A Helical Minibinder Against a Fido Domain Protein

Our starting design was an 82-residue minibinder that laid two helices across a largely helical face of its target, a Fido domain-containing protein from Microlunatus. Every structure and every effect on binding described here came from computation, not from experiment.

The target sequence: MTLRDPGLLAGALARPATWAFGTEVYPGLHTKAAALCDAINHSHPLIDGNKRLSWVLTVLFYRRNGHDLATTPDDGEKFVLSVAAGHRELADIASWLEKHSHELPA

The starting binder: SKEEEIEEIEELLEVFEDALEDLSEQFGELVEKVSDRISRRDDENYGEYIEEAERRIKMFLKRFEELDEVIESLKEELEELQ

Predicted starting complex, target first:
């Protein structure tokens, strides 16, 4: 797995916290997670392994926010492939992630 | 001399670009290991593993930023001499 451009990775990681005209571009947990997932798969910061990276980072994002993202390996792979292929709009990505996530006990 | 200064910067660039490549390979190995652990999540200590994995990934990201800044600074310096 080889990093193509550190700037692309940094840009993708910053996407969820973006503000424009005094307003959050990605309001809410699931929309932020979708923005992160989409950014990695769109900008391709790695030469290969971007789908795996996006999944790992999305799981970690939910965990740091007190949620668990869990699905079968097959369903997770199919989902990430559909994001990478450009078949999902951001709202659809967020809906899928919300459906497959749940808040962890305090 | 100017030529000696250019050669010194070019040598430093090679060292830091090699370091960036090595760091990138190590990062890729970590991502693969974390991905494998997520797939097997029924293991004991999963939560502790994921917290450590996040910390290690954050450390790599900080190192990438530091190396990128040094490399860009050296490239700018080299451009000014040429």
């Amino acid at each position: 797995m080889t990093l193509r451009d550190p700037g692309l990775l940094a840009g993708a990681l910053a996407r969820p916290a973006t503000w424009a005209f005094g307003t959050e571009v990605y309001p809410g947990l699931h929309t932020k997670a979708a923005a992160l997932c989409d950014a990695i798969n769109h900008s391709h910061p790695l030469i290969d392994g971007n789908k795996r990276l996006s999944w790992v980072l999305t799981v970690l994002f939910y965990r740091r926010n007190g949620h668990d993202l869990a699905t079968t390996p097959d369903d997770g792979e199919k989902f990430v492939l559909s994001v990478a292929a450009g078949h999902r709009e951001l709202a659809d990505i967020a809906s899928w992630l919300e459906k497959h996530s749940h808040e962890l006990p305090a | 001399s100017k030529e000696e200064e250019i050669e010194e910067i070019e040598e430093l660039l090679e060292v830091f670009e090699d370091a960036l490549e090595d760091l990138s390979e190590q990062f890729g190995e970590l991502v693969e290991k974390v991905s494998d652990r997520i797939s097997r999540r029924d293991d004991e200590n999963y939560g502790e593993y994921i917290e450590e994995a996040e910390r290690r990934i954050k450390m790599f990201l900080k190192r990438f930023e530091e190396l990128d800044e040094v490399i860009e600074s050296l490239k700018e310096e080299l451009e000014e001499l040429q």

Let's walk along the interface. From the binder's first helix, Phe27, Val31, Val34 and Ile38 covered a hydrophobic patch around target Leu53, Val56 and Val59. From the second, Ile57, Leu61 and Phe64 met target Leu60, Leu9, Leu13 and Leu3. Binder Ser24 hydrogen-bonded to the backbone of target Leu3, while binder Glu32, Arg41 and Glu54 formed salt bridges with target Arg52, Asp68 and Arg64, respectively. Each mutant was built on the best design so far, which I'll call the baseline, and compared with it.

Mutant 1. We begin with binder glutamate 51 to aspartate. Predicted affinity rose. The glutamate had made no lasting contact, whereas the aspartate formed a salt bridge with target Arg63, although binder Val31 lost touch with target Arg52. The charge was the same, so the shorter side chain presumably placed it better. Asp51 entered the baseline.

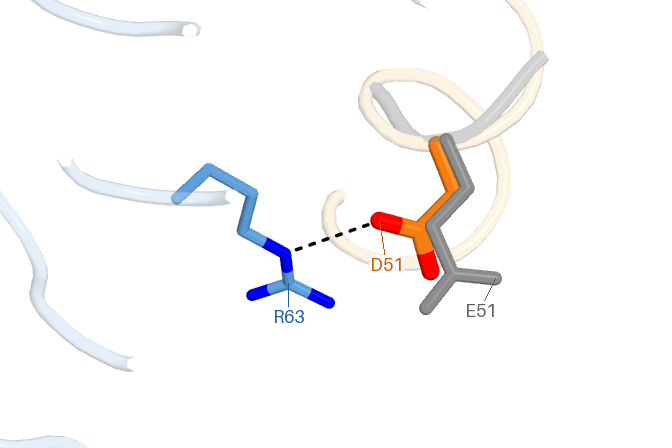
Glutamate 51 to aspartate beside target Arg63, with the old side chain gray, the new one orange and target residues blue. Only one of the repeated predictions is pictured each time, with dashes for its possible hydrogen bonds; some don't hold up in repeat predictions, and the text doesn't count them.

Mutant 2. Next came glutamate 32 to arginine, valine 34 to leucine and phenylalanine 64 to valine. Predicted affinity fell sharply, and the binder could not be placed reliably. Its Glu32 had paired with target Arg52, Val34 had touched target Val56, and Phe64 had covered target Leu3 and Leu9. Setting arginine against arginine was an obvious suspect, but any of the three could have contributed.

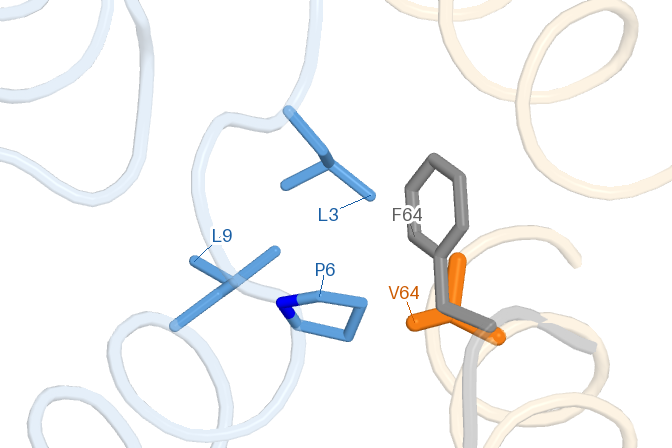
Phenylalanine 64 to valine, with target Leu3, Pro6 and Leu9.

Mutant 3. With glutamate 54 to isoleucine and leucine 61 to serine, predicted affinity fell. Ile54 lay against target Leu60 and Arg64 but could not keep the salt bridge to the latter. The small, polar Ser61 retained target Leu9 and lost Leu13. Meanwhile, target Arg63 traded its salt bridge with binder Asp51 for a hydrogen bond and packing with binder Tyr46. The cost could not be assigned to either mutation alone.

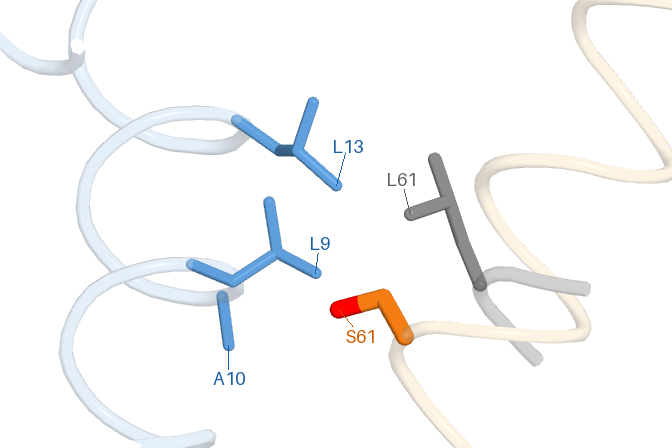
Leucine 61 to serine, with target Leu9, Ala10 and Leu13.

Mutant 4. This one combined glutamate 32 to tyrosine, isoleucine 38 to valine and leucine 61 to isoleucine. The fall in predicted affinity was large, and no dependable complex emerged. Tyrosine lacked the charge that had paired with target Arg52, valine offered less bulk toward target Val56 and Val59, and isoleucine reshaped the side chain facing target Leu9 and Leu13. Each was a plausible cost.

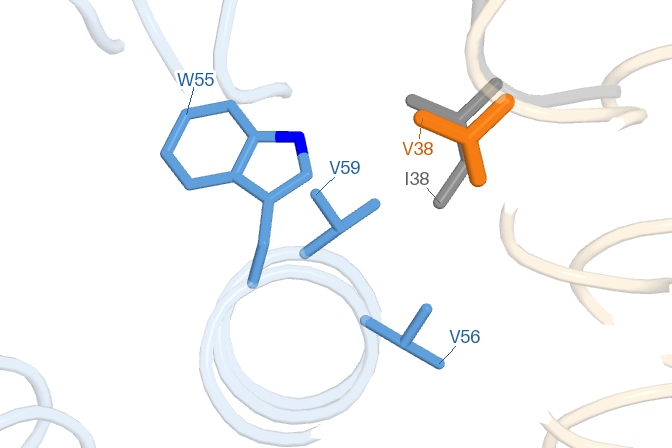
Isoleucine 38 to valine, with target Trp55, Val56 and Val59.

Mutant 5. Now consider serine 24 to valine. Predicted affinity fell steeply, leaving the binder's position uncertain. Serine had hydrogen-bonded to the backbone of target Leu3, and valine brought a branched side chain with no hydroxyl. The likely lesson was that this spot beside the target's main chain suited something small and polar.

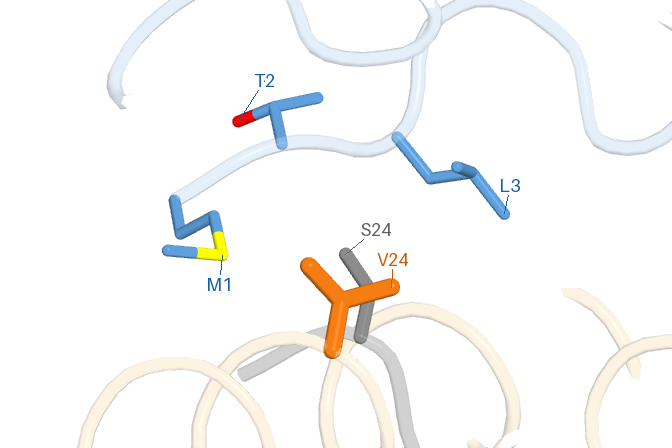
Serine 24 to valine, with target Met1, Thr2 and Leu3.

Mutant 6. Arginine 41 to tryptophan came with isoleucine 57 to leucine, and predicted affinity fell a long way. No trustworthy arrangement was found. Arg41 had made a salt bridge with target Asp68 and a hydrogen bond to the backbone of target Leu69, while Ile57 had only grazed the target in this baseline. That pointed toward the lost arginine, without proving it.

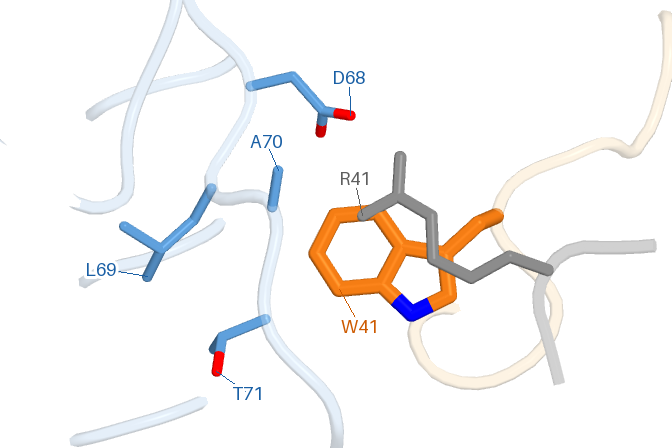
Arginine 41 to tryptophan, with target Asp68, Leu69, Ala70 and Thr71.

Mutant 7. What about isoleucine 38 to valine with isoleucine 57 to threonine? Predicted affinity fell heavily, and the binder had no clear placement. Ile38 had rested on target Val56 and Val59, and Ile57 had brushed target Val56, Leu57 and Leu60. Both mutations took hydrocarbon away from a hydrophobic surface, which may explain the result. Val38 had now appeared in two large falls, though never alone.

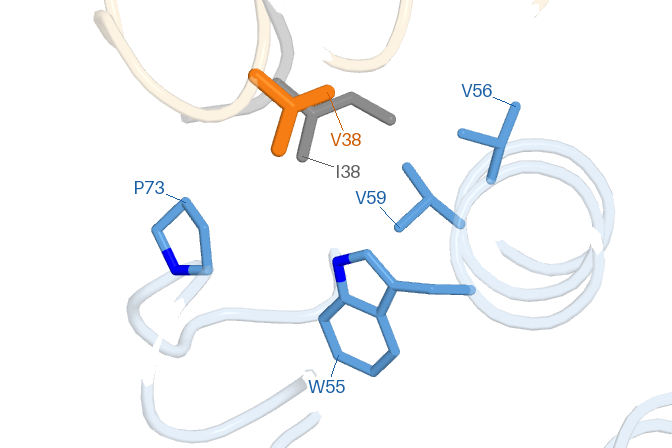
Isoleucine 38 to valine, with target Trp55, Val56, Val59 and Pro73.

Mutant 8. Here the mutations were glycine 28 to glutamine, leucine 61 to threonine and aspartate 68 to tyrosine. Predicted affinity fell. Gln28 made firmer contact with target Met1, Tyr68 stayed on target Pro6, and binder Val31 regained target Arg52. Thr61, however, kept target Leu13 and lost Leu9. As with serine, a smaller polar residue covered only part of that patch, perhaps outweighing the gains.

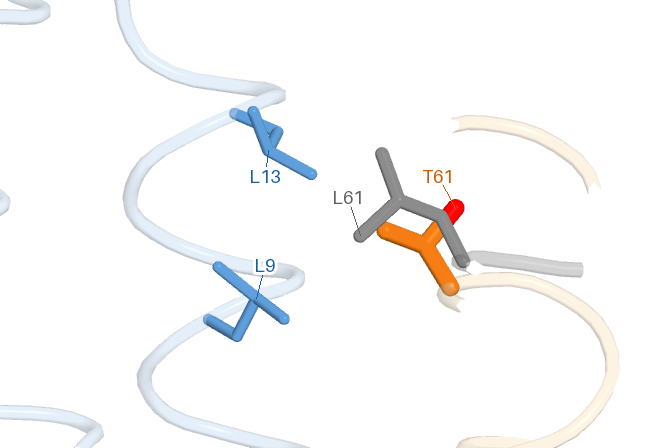
Leucine 61 to threonine, with target Leu9 and Leu13.

Mutant 9. Glutamate 25 to aspartate, isoleucine 50 to leucine and isoleucine 57 to valine together brought a rise in predicted affinity. Where Ile50 had touched only target Arg63, Leu50 also reached Val59 and Leu60. Val57 settled onto target Leu60, previously a glancing contact, and Asp25 remained peripheral. Better hydrophobic fit seemed the likeliest reason, though no mutation was isolated. All three were carried forward.

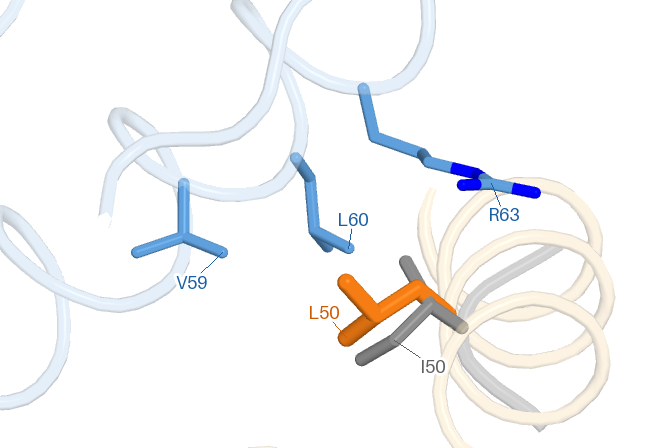
Isoleucine 50 to leucine, with target Val59, Leu60 and Arg63.

Mutant 10. Then came valine 34 to tyrosine, tyrosine 46 to lysine and aspartate 51 to glutamine. Predicted affinity fell sharply, with no convincing structure to inspect. Glutamine removed the charge that had paired with target Arg63. Tyrosine may have crowded target Val56, where valine had fitted, and lysine added a charge where Tyr46 had skimmed target Val59 and Asp68.

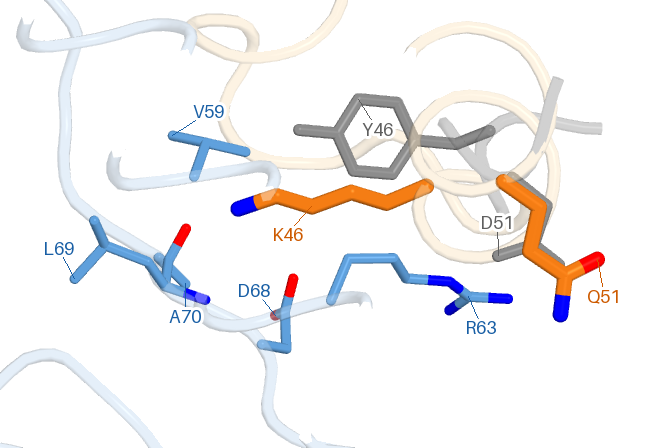
Tyrosine 46 to lysine and aspartate 51 to glutamine, overlaid on the earlier pose, with target Val59, Arg63, Asp68, Leu69 and Ala70.

Mutant 11. Phenylalanine 27 to arginine produced a large fall in predicted affinity, and the binding arrangement became uncertain. The aromatic ring had sat against target Leu53. Arginine probably sacrificed that packing while pushing a charge into hydrophobic surroundings, where little could compensate for its loss of water.

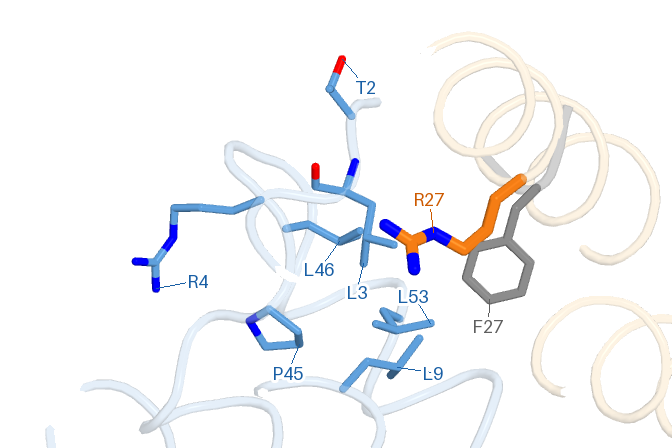
Phenylalanine 27 to arginine, overlaid on the earlier pose, with target residues including Leu3, Leu9 and Leu53.

Mutant 12. After arginine 41 to glutamate and leucine 61 to histidine, predicted affinity fell far below the baseline. Arg41 had paired with target Asp68 and touched target Ala70; glutamate held neither, consistent with repulsion between acids. His61 kept target Leu13 but exchanged Leu9 for Ala10. The effects also spread: binder Glu32 lost its salt bridge to target Arg52, and binder Leu50 left target Val59.

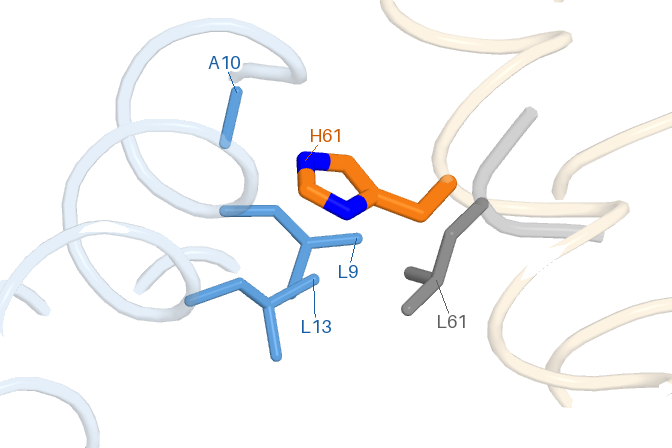
Leucine 61 to histidine, with target Leu9, Ala10 and Leu13.

Mutant 13. Aspartate 25 to tyrosine and valine 34 to isoleucine left predicted affinity about level. Position 25 still only brushed target Met1, and Ile34 met target Val56 just as valine had. The extra bulk was apparently tolerated but found nothing new to hold, so the baseline stood.

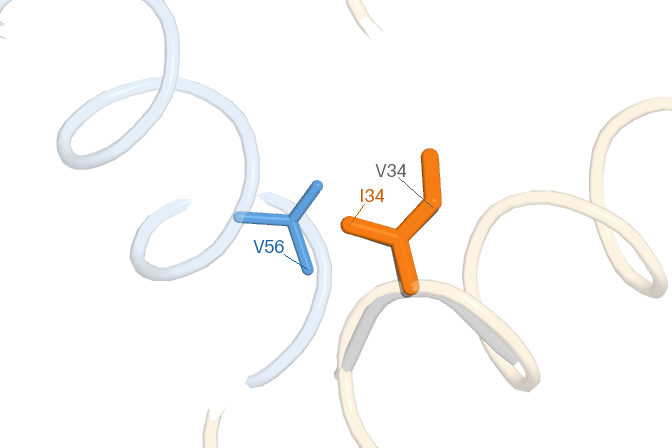
Valine 34 to isoleucine, with target Val56.

Mutant 14. Take alanine 53 to leucine. Predicted affinity fell steeply, and the complex could no longer be modelled with confidence. Alanine had made only faint contact with target Leu60, so you might have imagined room to grow. The result suggested instead that the space was too tight for leucine.

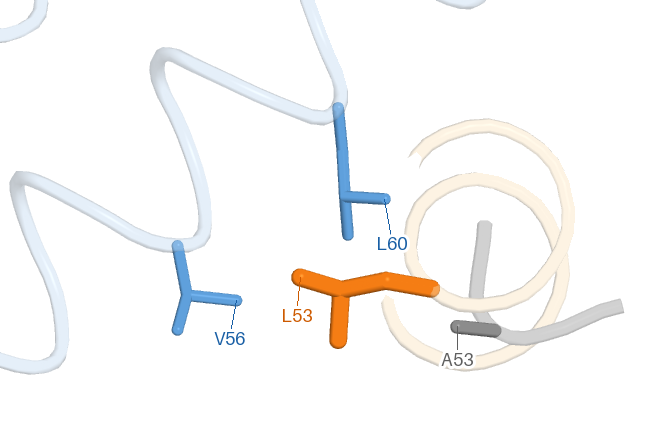
Alanine 53 to leucine, overlaid on the earlier pose, with target Val56 and Leu60.

Mutant 15. With phenylalanine 16 to tyrosine and glutamate 54 to isoleucine, predicted affinity rose. Position 16 had no stable target contact before or after. Glu54 had by now been touching only target Leu60, whereas Ile54 also lay along Arg63 and Arg64. Binder Phe27 gained target Leu9 and binder Ala53 gained target Leu60, while binder Leu50 and Val57 lost target Val59 and Leu60, respectively. Recall that Ile54 also appeared in mutant 3. There it displaced a salt bridge and came with Ser61, either of which might explain the difference. Tyr16 and Ile54 both joined the baseline.

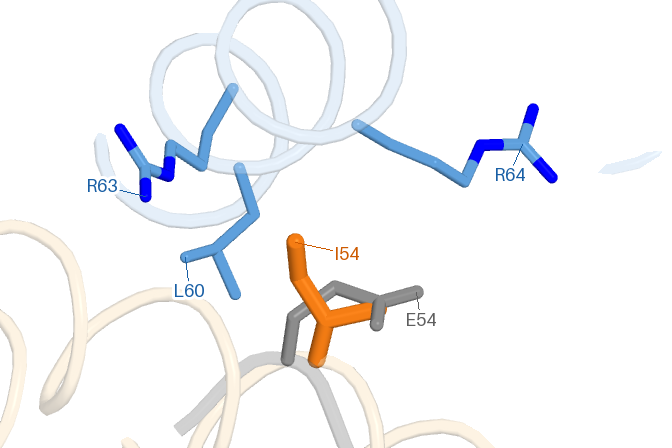
Glutamate 54 to isoleucine, with target Leu60, Arg63 and Arg64.

Mutant 16. Serine 35 to asparagine was paired with lysine 58 to aspartate. Predicted affinity hardly moved. Asn35 kept target Arg52 and added Val56, and Asp58 turned a like-charge encounter with target Arg64 into a salt bridge, while binder Phe27 lost target Leu9. These mostly favorable contacts did not explain the flat result. Neither mutation was kept.

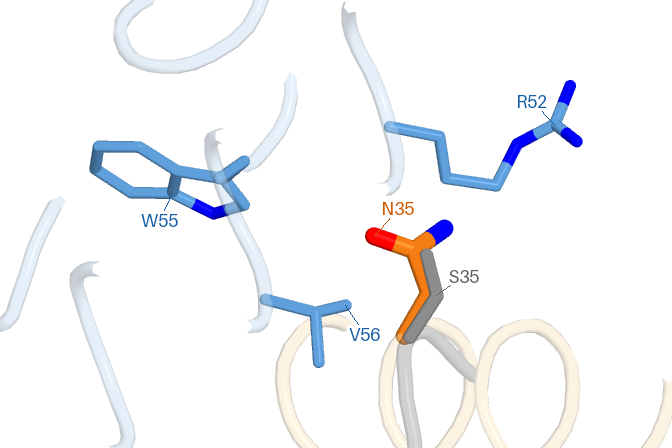
Serine 35 to asparagine, with target Arg52, Trp55 and Val56.

Mutant 17. Leucine 20 to tryptophan, serine 39 to alanine and glutamate 65 to leucine made no real difference to predicted affinity. Trp20 added target Leu3 to the existing Pro6 contact, Ala39 closed in on target Pro73, and Leu65 newly reached target Pro6. Among other shifts, however, binder Ser24 lost its hydrogen bond, and binder Phe27 and Leu61 lost target Leu9 and Leu13, respectively. Gains and losses may have cancelled, and the baseline stayed.

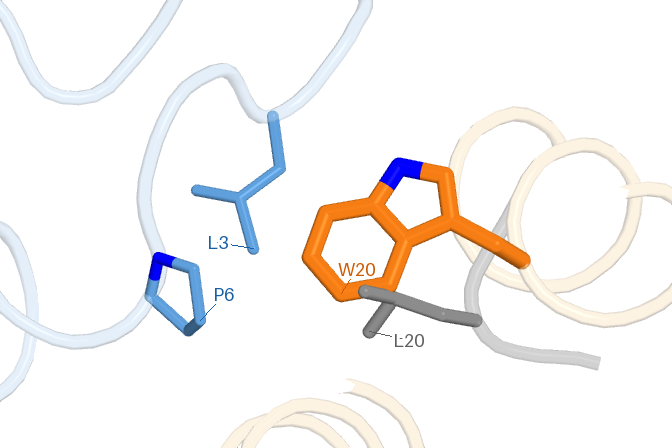
Leucine 20 to tryptophan, with target Leu3 and Pro6.

Mutant 18. Serine 39 to alanine returned alongside phenylalanine 64 to leucine, and predicted affinity held roughly steady. Ala39, like serine, merely grazed target Pro73. Leu64 kept target Leu3 but not Leu9, and binder Ser24 again lost its hydrogen bond. That bond therefore looked dispensable, hinting that valine's shape had mattered in mutant 5. Neither mutation was adopted.

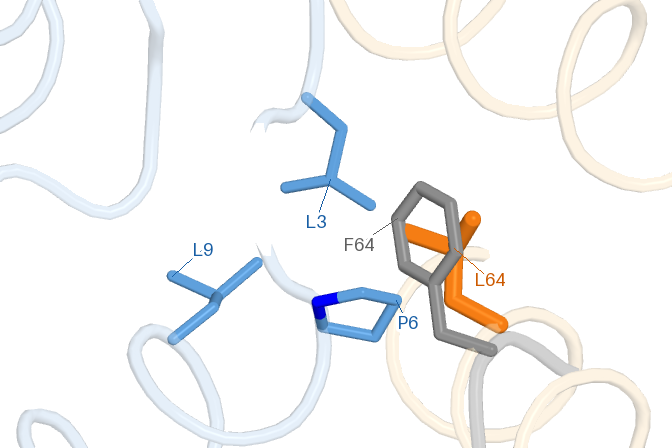
Phenylalanine 64 to leucine, with target Leu3, Pro6 and Leu9.

Mutant 19. Leucine 20 to arginine, tyrosine 46 to phenylalanine and leucine 61 to isoleucine led to a fall in predicted affinity. Arg20 still met target Pro6, and Ile61 still met target Leu9 and Leu13. Phe46 gave up tyrosine's light contacts, and binder Phe64 lost target Leu9, though binder Arg41 gained a hydrogen bond to the backbone of target Leu69. These modest shifts revealed no clear cause.

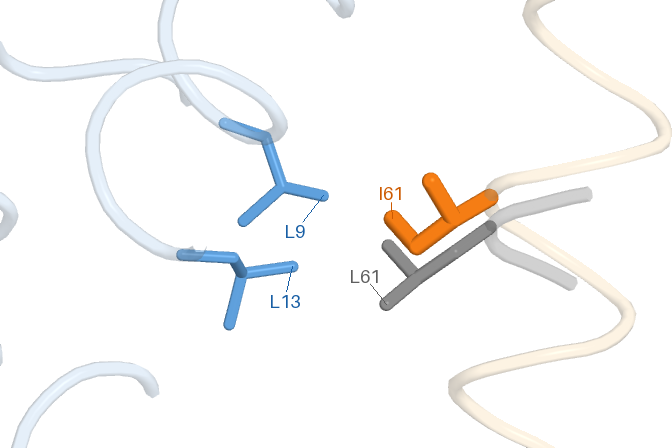
Leucine 61 to isoleucine, with target Leu9 and Leu13.

So the best design was mutant 15, carrying Tyr16, Asp25, Leu50, Asp51, Ile54 and Val57. Its predicted affinity was far above that of the start, and its interface was modelled with confidence.

The final binder: SKEEEIEEIEELLEVYEDALEDLSDQFGELVEKVSDRISRRDDENYGEYLDEAIRRVKMFLKRFEELDEVIESLKEELEELQ

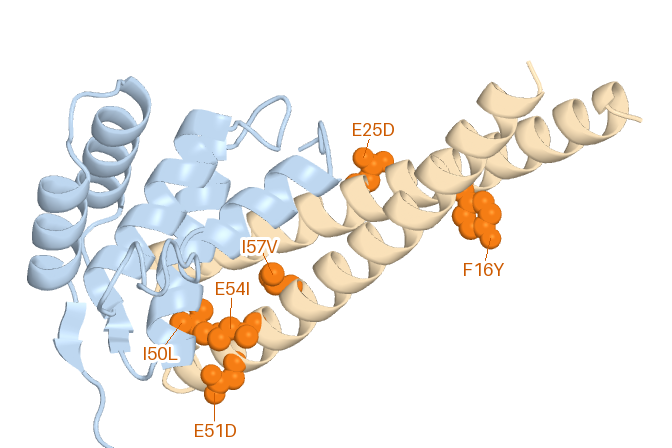
The final complex, with the target pale blue, the binder pale orange and side chains that differ from the start as orange spheres.

What, then, did this target want? The predictions favored a hydrophobic core: binder Phe27 against target Leu9 and Leu53, and branched aliphatic residues at binder positions 31, 34 and 38 around target Val56. They favored leucine at 61, spanning target Leu9 and Leu13; every mutant replacing it fared worse, though each carried other mutations. Isoleucine at 34 and leucine at 64 were tolerated.

Around that core, the predictions favored matched charges, with binder Glu32 facing target Arg52, binder Arg41 facing target Asp68, and the short binder Asp51 facing target Arg63. Every gain involved the neighborhood of target Leu60, Arg63 and Arg64, where binder Leu50 and Ile54 supplied nonpolar packing. The things to avoid were charge at binder position 27, added bulk at the small Ser24 and Ala53, and probably polar residues at 61 or the loss of the charges at 32 and 41. Extra contacts alone did not ensure higher predicted affinity.